# Editing a nanobody against a GIY-YIG domain-containing protein

The target, a GIY-YIG domain-containing protein from Pseudomonadota: MPADRTWWLYLIECRGGGIYTGIALDVEKRYQQHVTGKGARYTRMNPPVRLLARRAYPDHRSAAQAERQIKQLAPLEKRQLAIALHNHG

The starting nanobody: EVQLVESGGGLVQPGGSLTLSCAASGSSVSDYFMAWYRQAPGKKRELVAGIFPAGDTFYMDSVKGRFTISRDNAKNSVYLQMNSLRAEDTAVYYCAAITSDPSKRGSYWGQGTLVTVSS

In silico complex, binder last:
């Protein structure tokens, strides 16, 4: 049985005020991919302003669940969550 | 596909406490991001607190340290313990369930329970 790796949920504040949600094993590396235009279409169209928050999860499944749920929030709710996580950690 | 029923609202004095309950049927609460929202008269509904399937929680700054969200999988219920209540906490409180299933969309809502904080 392979050992579970810590997965991170991360939230990026983008130009225009939107929040990009993703998951990664190495958030700093993934964030730099977004900054350099090698990340996602959304962050190429709306460049990163800052990495607002990250949250550790015990495995990929739990991080992916959280990612899908956060993506369903209304834009204002997603921003409120990102700020709350930023202040908390 | 999940039905949510809130209870526990009522009239309480400032500084008092209440426990809100959200009973779910049709699906397990452990499969959802479960959240409490509230709507004060004349205001937009706002997110208050949430608990993810993995069990981690978050709180808006206005309630952090006073409110605690919890989940009881055996009773298929989610709770909001509200302490040190203030007049500005007066609102209808709603329980919501947000699926992580990529084949499904949207969220499920209860009917709300009224909390009034008044002298």
């Amino acid at each position: 049985m392979p050992a579970d790796r810590t997965w991170w949920l991360y939230l990026i504040e983008c130009r225009g005020g939107g929040i990009y949600t993703g998951i990664a094993l190495d958030v700093e590396k993934r964030y730099q991919q977004h900054v350099t235009g090698k990340g996602a279409r959304y962050t190429r169209m709306n460049p990163p302003v800052r990495l607002l928050a990250r949250r550790a999860y015990p495995d990929h499944r739990s991080a992916a669940q959280a990612e899908r749920q956060i993506k369903q929030l209304a834009p204002l709710e997603k921003r409120q969550l990102a700020i709350a996580l930023h202040n908390h950690g | 596909e999940v039905q949510l029923v809130e209870s526990g609202g009522g009239l309480v004095q400032p500084g008092g406490s209440l426990t809100l309950s959200c009973a779910a049927s049709g699906s397990s609460v452990s499969d959802y991001f479960m959240a409490w929202y509230r709507q004060a008269p004349g205001k937009k509904r706002e997110l208050v607190a949430g608990i993810f399937p993995a069990g981690d929680t978050f709180y808006m700054d206005s309630v952090k340290g006073r409110f605690t969200i919890s989940r009881d999988n055996a009773k298929n219920s989610v709770y909001l313990q509200m302490n040190s209540l203030r007049a500005e906490d007066t609102a209808v409180y709603y329980c919501a369930a947000i699926t992580s299933d990529p084949s499904k969309r949207g969220s499920y809502w209860g009917q709300g329970t009224l909390v009034t904080v008044s002298s």

The site centres on two target helices, one bearing Q65, R68, Q69 and Q72, the other E77, Q80, L81 and L85. Target L73 lies in the loop between them, and a strand adds R55 and Y57. Residues are numbered sequentially along each chain, not by an antibody scheme. All structures and binding effects here are computed rather than measured.

## Step 1: Y59H

Binder Y59, in CDR2, only grazes target A84. In the prediction, Y59H appears to have no effect on binding. Histidine makes the same marginal contact, suggesting that this side chain contributes little, and the edit is set aside.

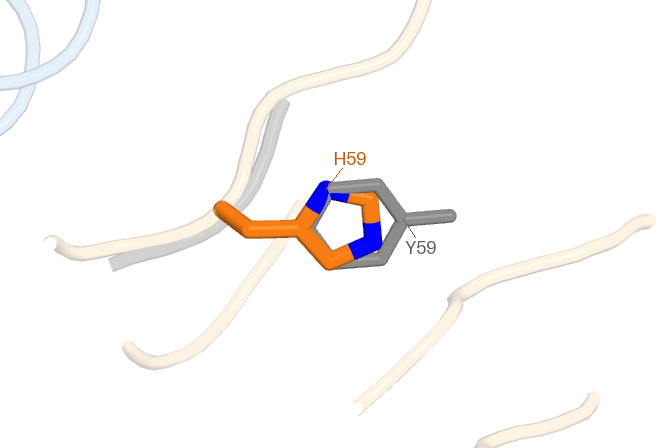
Y59H, with no target residue near enough to draw; close-ups show old side chains in gray, new ones in orange and target residues in blue. The close-ups each come from a single predicted structure, whose polar contacts are dashed; the text follows the consensus of the predictions, so the two can differ.

## Step 2: S100Q/P102Y

In CDR3, S100 lies against target Q65 and Q69 and forms a backbone hydrogen bond with target R68, which binder P102 also touches. Against the target, S100Q/P102Y makes for a worse predicted binder. No reliable pose emerges, and the two edits' effects cannot be separated.

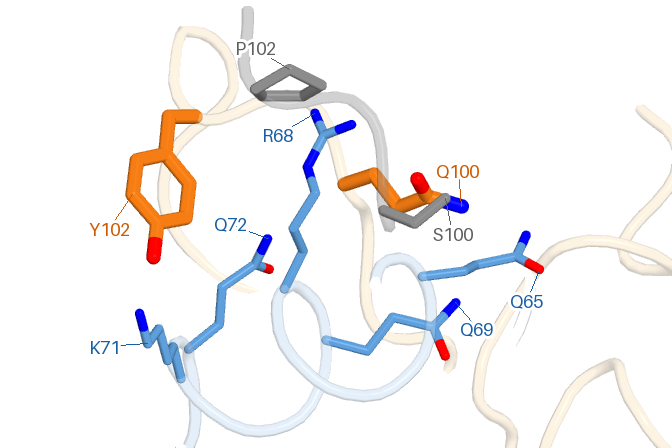
S100Q/P102Y beside target Q65, R68, Q69, K71 and Q72.

## Step 3: F52V

F52, in CDR2, rests on target A66 and I70. With F52V in place, the binder is predicted to bind about as before. The pose shifts, leaving valine just brushing target L81. Other binder residues gain contacts with target L73, Q80 and L85 and lose some with Y57 and E77, perhaps an even trade. The starting design stays.

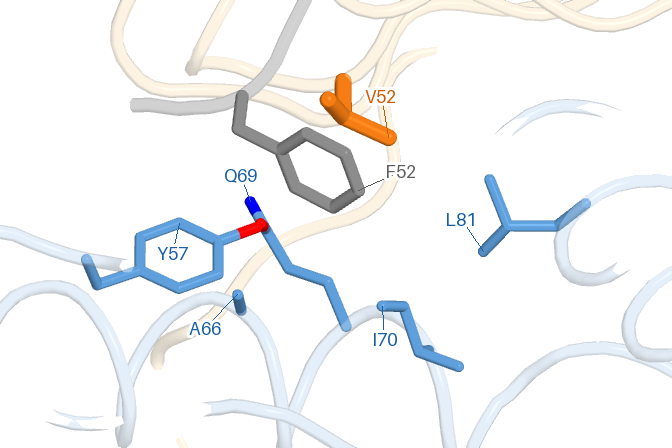
F52V with target Y57, A66, Q69, I70 and L81.

## Step 4: F33W/F58M

F33 in CDR1 meets target Q69, and F58 in CDR2 meets target L81. In the prediction, F33W/F58M appears to impair binding severely. The binder has no dependable placement; either tryptophan's bulk or the loss of the ring at position 58 could be responsible.

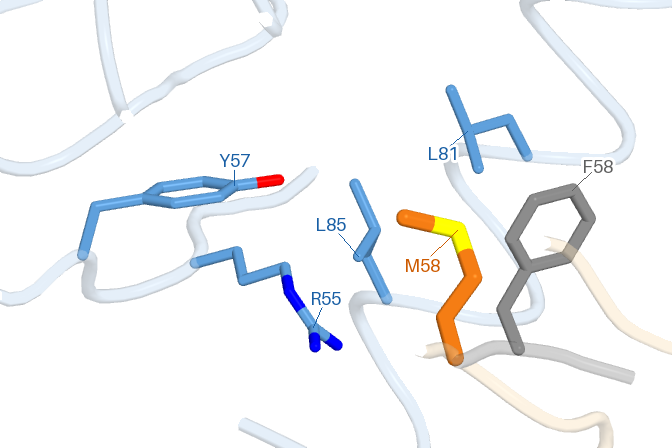
F58M with target R55, Y57, L81 and L85.

## Step 5: Y32Q

Y32, in CDR1, scarcely reaches target Q69. Y32Q makes for a worse predicted binder. The pose becomes uncertain, which so slight a contact does not explain; the ring may help shape the binder's own loop.

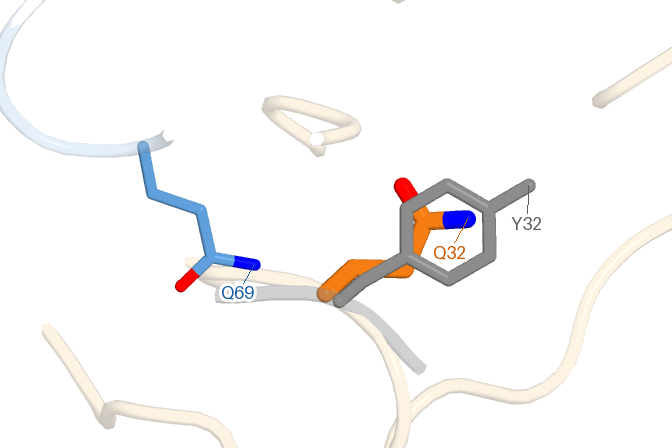
Y32Q near target Q69.

## Step 6: D56F

D56, in CDR2, lies against target Y57 and hydrogen-bonds to it. Once D56F is made, the binder is expected to bind much as before. It takes a different pose, with phenylalanine on target L73, so the tie says little about the original contact. The edit is not kept.

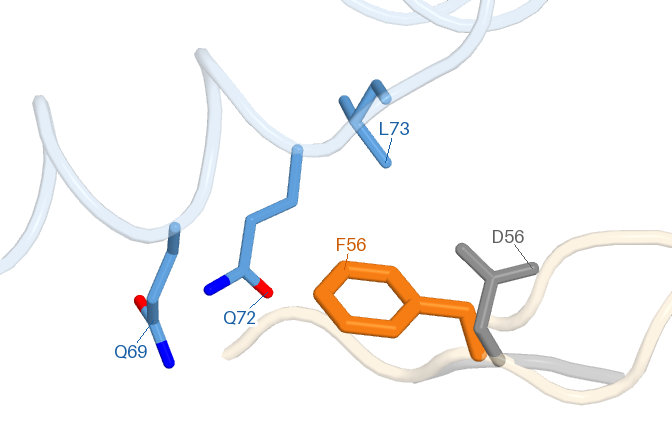
D56F with target Q69, Q72 and L73, the old binder laid onto the new pose.

## Step 7: F58E/G106Y

Binder F58 contacts target L81, while G106 in CDR3 forms a backbone hydrogen bond with target Q72. F58E/G106Y appears to impair modelled binding greatly. No trustworthy pose results. A charge beside leucine could be costly, as could replacing a flexible glycine with a large ring.

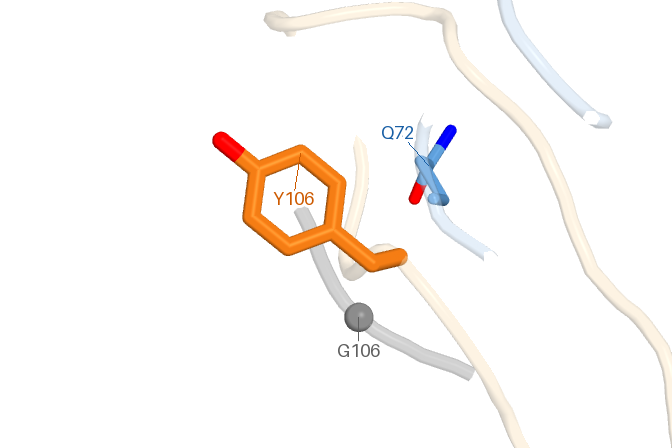
G106Y near target Q72, the variant laid onto the earlier pose.

## Step 8: F33L

Binder F33 presses its ring against target Q69. Against the target, F33L makes for a better predicted binder. Leucine keeps that contact, and binder D56 now reaches target R55. A smaller hydrophobic side chain may let the surfaces settle together more easily. This becomes the best design so far.

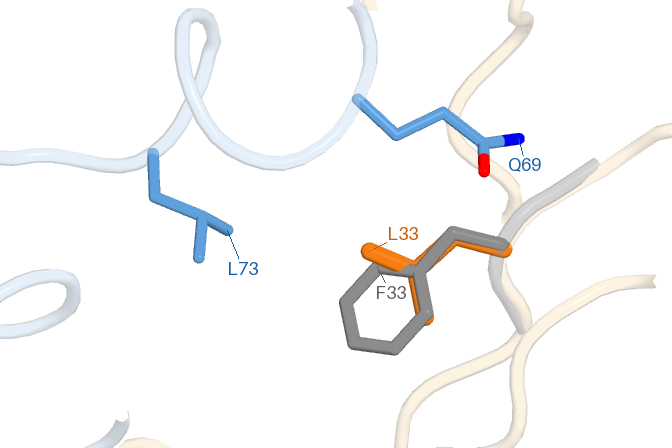
F33L with target Q69 and L73.

## Step 9: L33Q

The binder's new L33 sits on target Q69. With L33Q in place, the binder is predicted to bind far more loosely. Its placement is no longer reliable. Glutamine is close to leucine in size but polar, which suggests that hydrophobicity matters here, perhaps because target L73 is nearby.

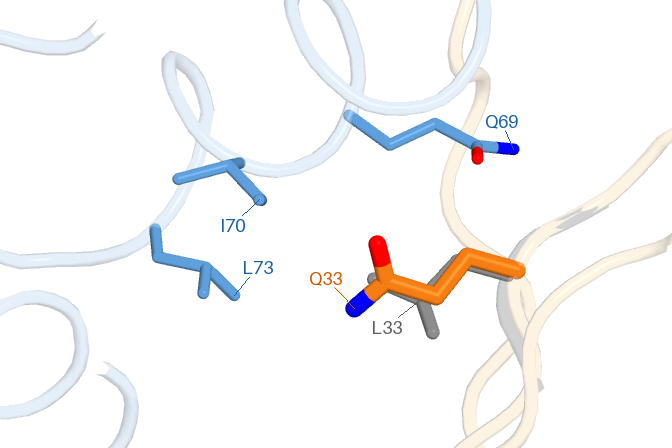
L33Q with target Q69, I70 and L73, the variant laid onto the earlier pose.

## Step 10: L33Y/R105K

Binder L33 touches target Q69, whereas R105 in CDR3 has no consistent partner. L33Y/R105K appears to impair computed binding severely. No clear pose is found. A large, partly polar ring at position 33 is a plausible cause, although the lysine cannot be ruled out.

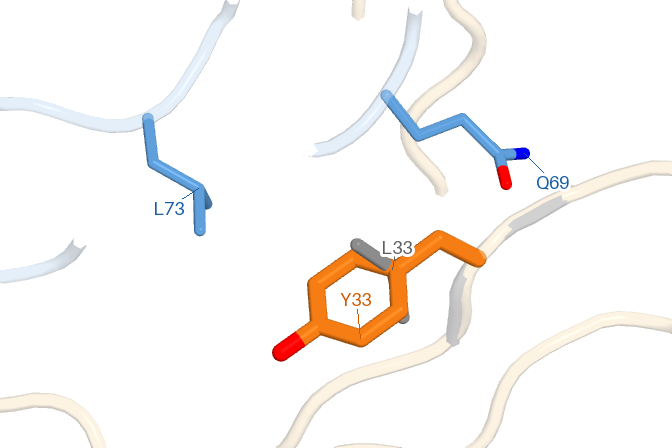
L33Y with target Q69 and L73, the variant laid onto the earlier pose.

## Step 11: F58V

Binder F58 leans on target L81. F58V makes for a worse predicted binder than the best design so far. Valine touches target L81 and L85, and binder P53 gains target Q65, but framework L47 loses target E77. A short, branched side chain probably cannot fill the ring's space.

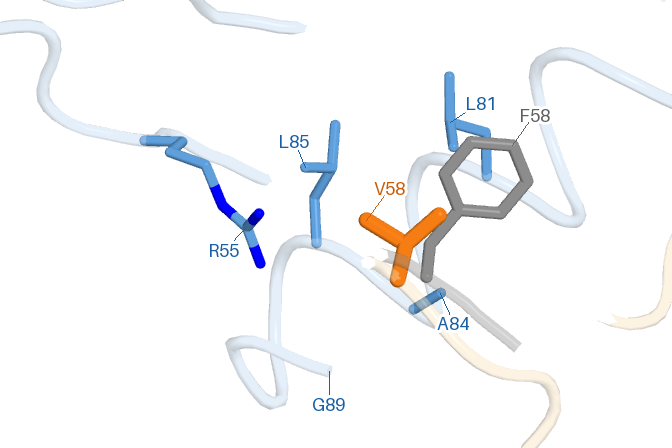
F58V with target R55, L81, A84, L85 and G89.

## Step 12: T99S/P102Y

In CDR3, T99 has a backbone hydrogen bond with target Q72, and P102 lies against target R68. Once T99S/P102Y is adopted, the binder is predicted to bind more tightly. Serine only skims target Q69 and Q72, while tyrosine keeps the R68 contact. Binder P53 gains contact with target Q65, and binder D61 a hydrogen bond to target N87. The loop may sit more comfortably, but neither edit can be credited alone. Both join F33L in the best design so far.

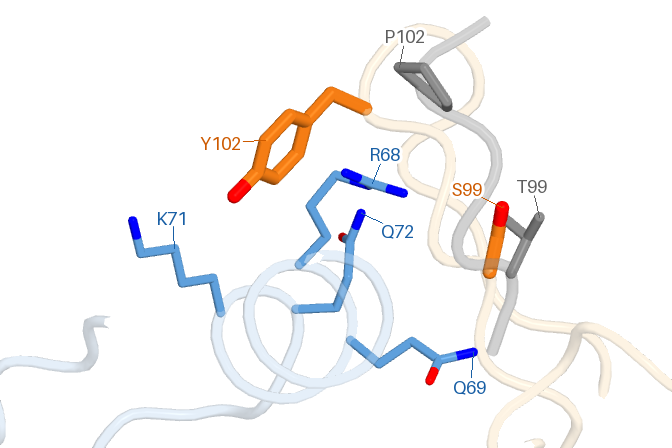
T99S/P102Y with target R68, Q69, K71 and Q72.

## Step 13: F52L

Binder F52 still rests on target A66 and I70. In the prediction, F52L appears to improve binding. The pose shifts and leucine meets target L81. Binder L33, D56 and F58 gain target L73, L85 and Q80, respectively, while CDR2 gives up contacts with target Q65 and Y57. Valine brought a similar shift in step 3 but hardly reached L81, so leucine's extra length may make the difference. F52L is carried forward.

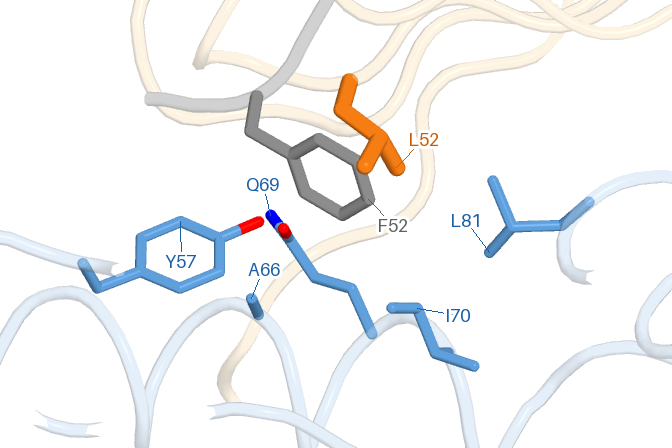
F52L with target Y57, A66, Q69, I70 and L81.

## Step 14: D31Q

D31, in CDR1, forms a backbone hydrogen bond with target Q69. D31Q makes for an essentially unchanged binder in the prediction. The bond persists, as a backbone interaction can whatever the side chain, although framework Y37 loses its packing against target E77. Aspartate stays.

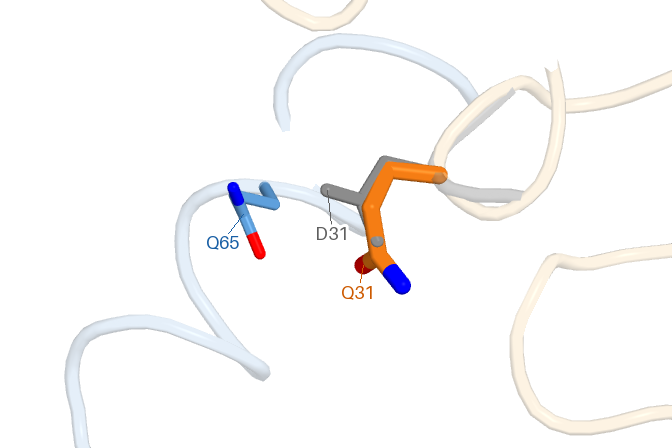
D31Q near target Q65.

## Step 15: F58L/R105T

Binder F58 now spans target L73, Q80 and L81, and binder R105 grazes target Q72. With F58L/R105T in place, the binder is expected to bind much more loosely. Leucine misses target L73, and threonine finds no steady partner. Binder L52 gains target I70, but binder Y37 loses both its hydrogen bond and its packing with target E77. The missing ring is the likelier cause, though this pair does not isolate it.

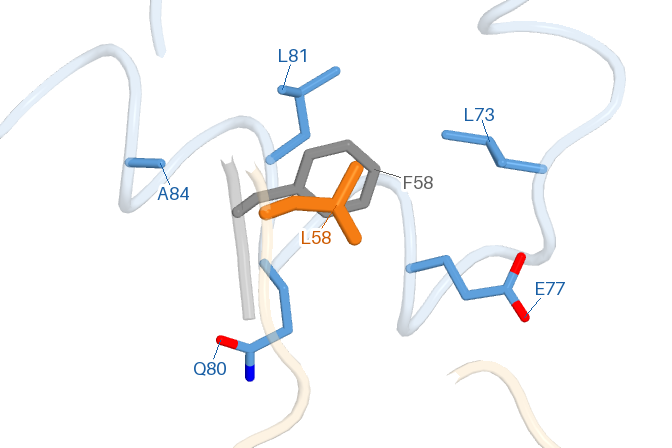
F58L with target L73, E77, Q80, L81 and A84.

## Step 16: A54Y/F58I

In CDR2, A54 lightly touches target R55 and Y57, while F58 covers target L73, Q80 and L81. A54Y/F58I appears to impair modelled binding. Tyrosine adds a backbone hydrogen bond to target R55 and lies against target Y57, P58 and S62. Isoleucine, however, misses target L73, binder Y37 parts from target E77, and binder L52 trades target L81 for I70. The added contacts seem not to repay these losses.

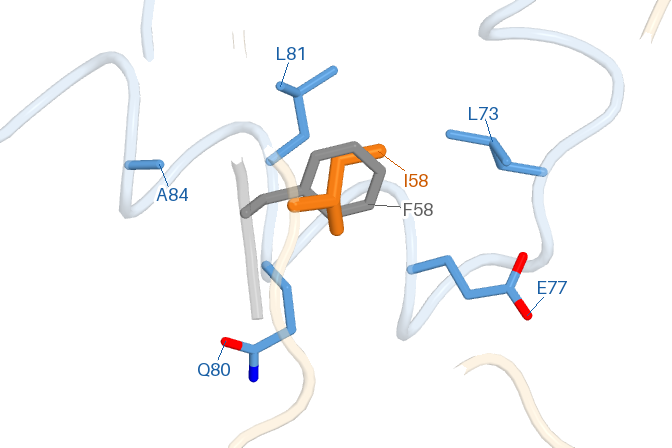
F58I with target L73, E77, Q80, L81 and A84.

## Step 17: Y102P

Binder Y102 lies against target R68, and this edit restores the original proline. Once Y102P is made, the binder is predicted to bind as before. Proline makes the same contact. This hints that T99S mattered more in step 12, although the pose has shifted since then. Tyrosine is retained.

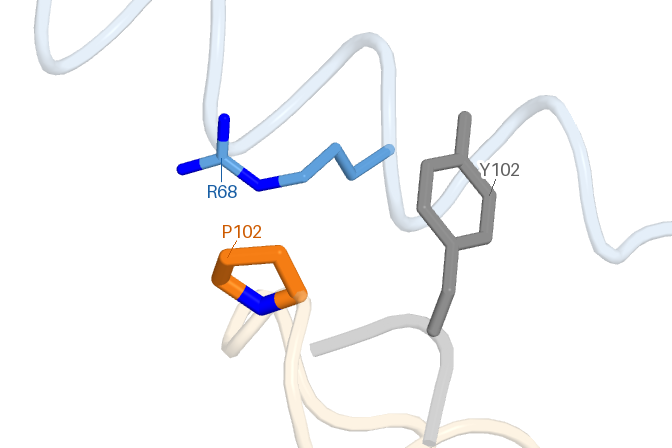
Y102P near target R68, the old binder laid onto the new pose.

## Step 18: F58V

This edit returns in the shifted pose, where binder F58 bridges target L73, Q80 and L81. Against the target, F58V makes for a far worse predicted binder. Valine keeps target Q80 and L81 but not L73, and packing is lost between binder Y37 and target E77 and between binder L52 and target L81. As a lone edit, it suggests that the ring both reaches across the site and supports neighbouring contacts.

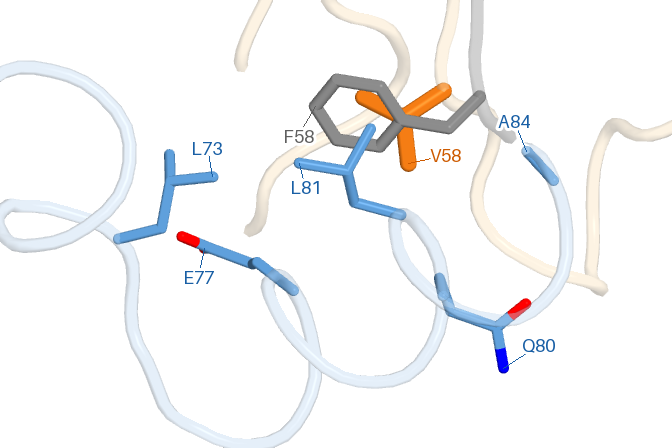
F58V with target L73, E77, Q80, L81 and A84.

## Step 19: S100W

Binder S100 contacts target Q65 and Q69 and has a backbone hydrogen bond with target R68. In the prediction, S100W appears to impair binding. Tryptophan preserves these interactions, but binder Y37 loses its hold on target E77. The added bulk may tilt the binder, though the same loss carried no net cost in step 3.

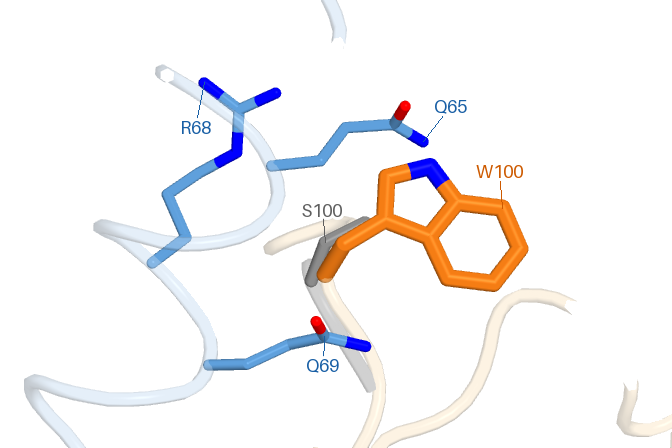
S100W with target Q65, R68 and Q69.

## The final design

The best design overall is F33L/F52L/T99S/P102Y, predicted to bind far better than the start and with a confidently modelled interface.

Its sequence: EVQLVESGGGLVQPGGSLTLSCAASGSSVSDYLMAWYRQAPGKKRELVAGILPAGDTFYMDSVKGRFTISRDNAKNSVYLQMNSLRAEDTAVYYCAAISSDYSKRGSYWGQGTLVTVSS

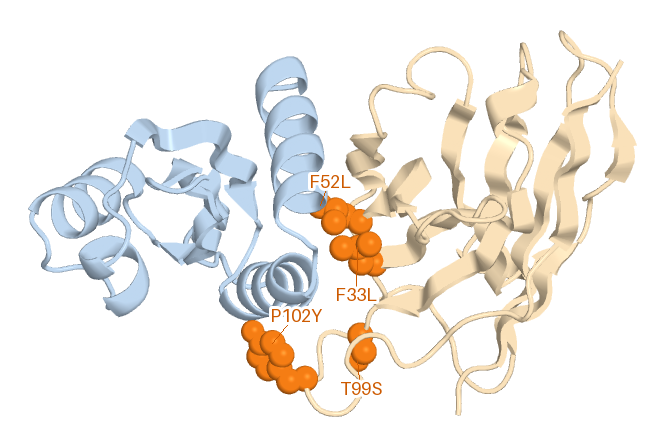
The final complex, with the target in pale blue, the binder in pale orange and side chains that differ from the start as orange spheres.

## What this target wants from a binder

The predictions favor a hydrophobic group of binder residues around target L73 and L81. Leucine is the best residue tried at binder positions 33 and 52, whereas position 58 does best with phenylalanine, which spans target L73, Q80 and L81.

Polar contacts surround this group. Binder residues 31, 98, 99, 100 and 106 form backbone hydrogen bonds with target R68, Q69 and Q72. Framework Y37 and K64 hydrogen-bond to target E77 and Q80, respectively, and binder D56 forms a salt bridge with target R55. The predictions favor small serines at binder positions 99 and 100, with only indirect evidence for 99, and tolerate the alternatives tried singly at 31, 59 and 102.

On the binder, they argue against polar or bulky residues at 33, removing the ring at 32 or 58, and enlarging 100. Trimming an aromatic side chain helps predicted binding at 33 and 52 but harms it at 58, so size is best chosen position by position.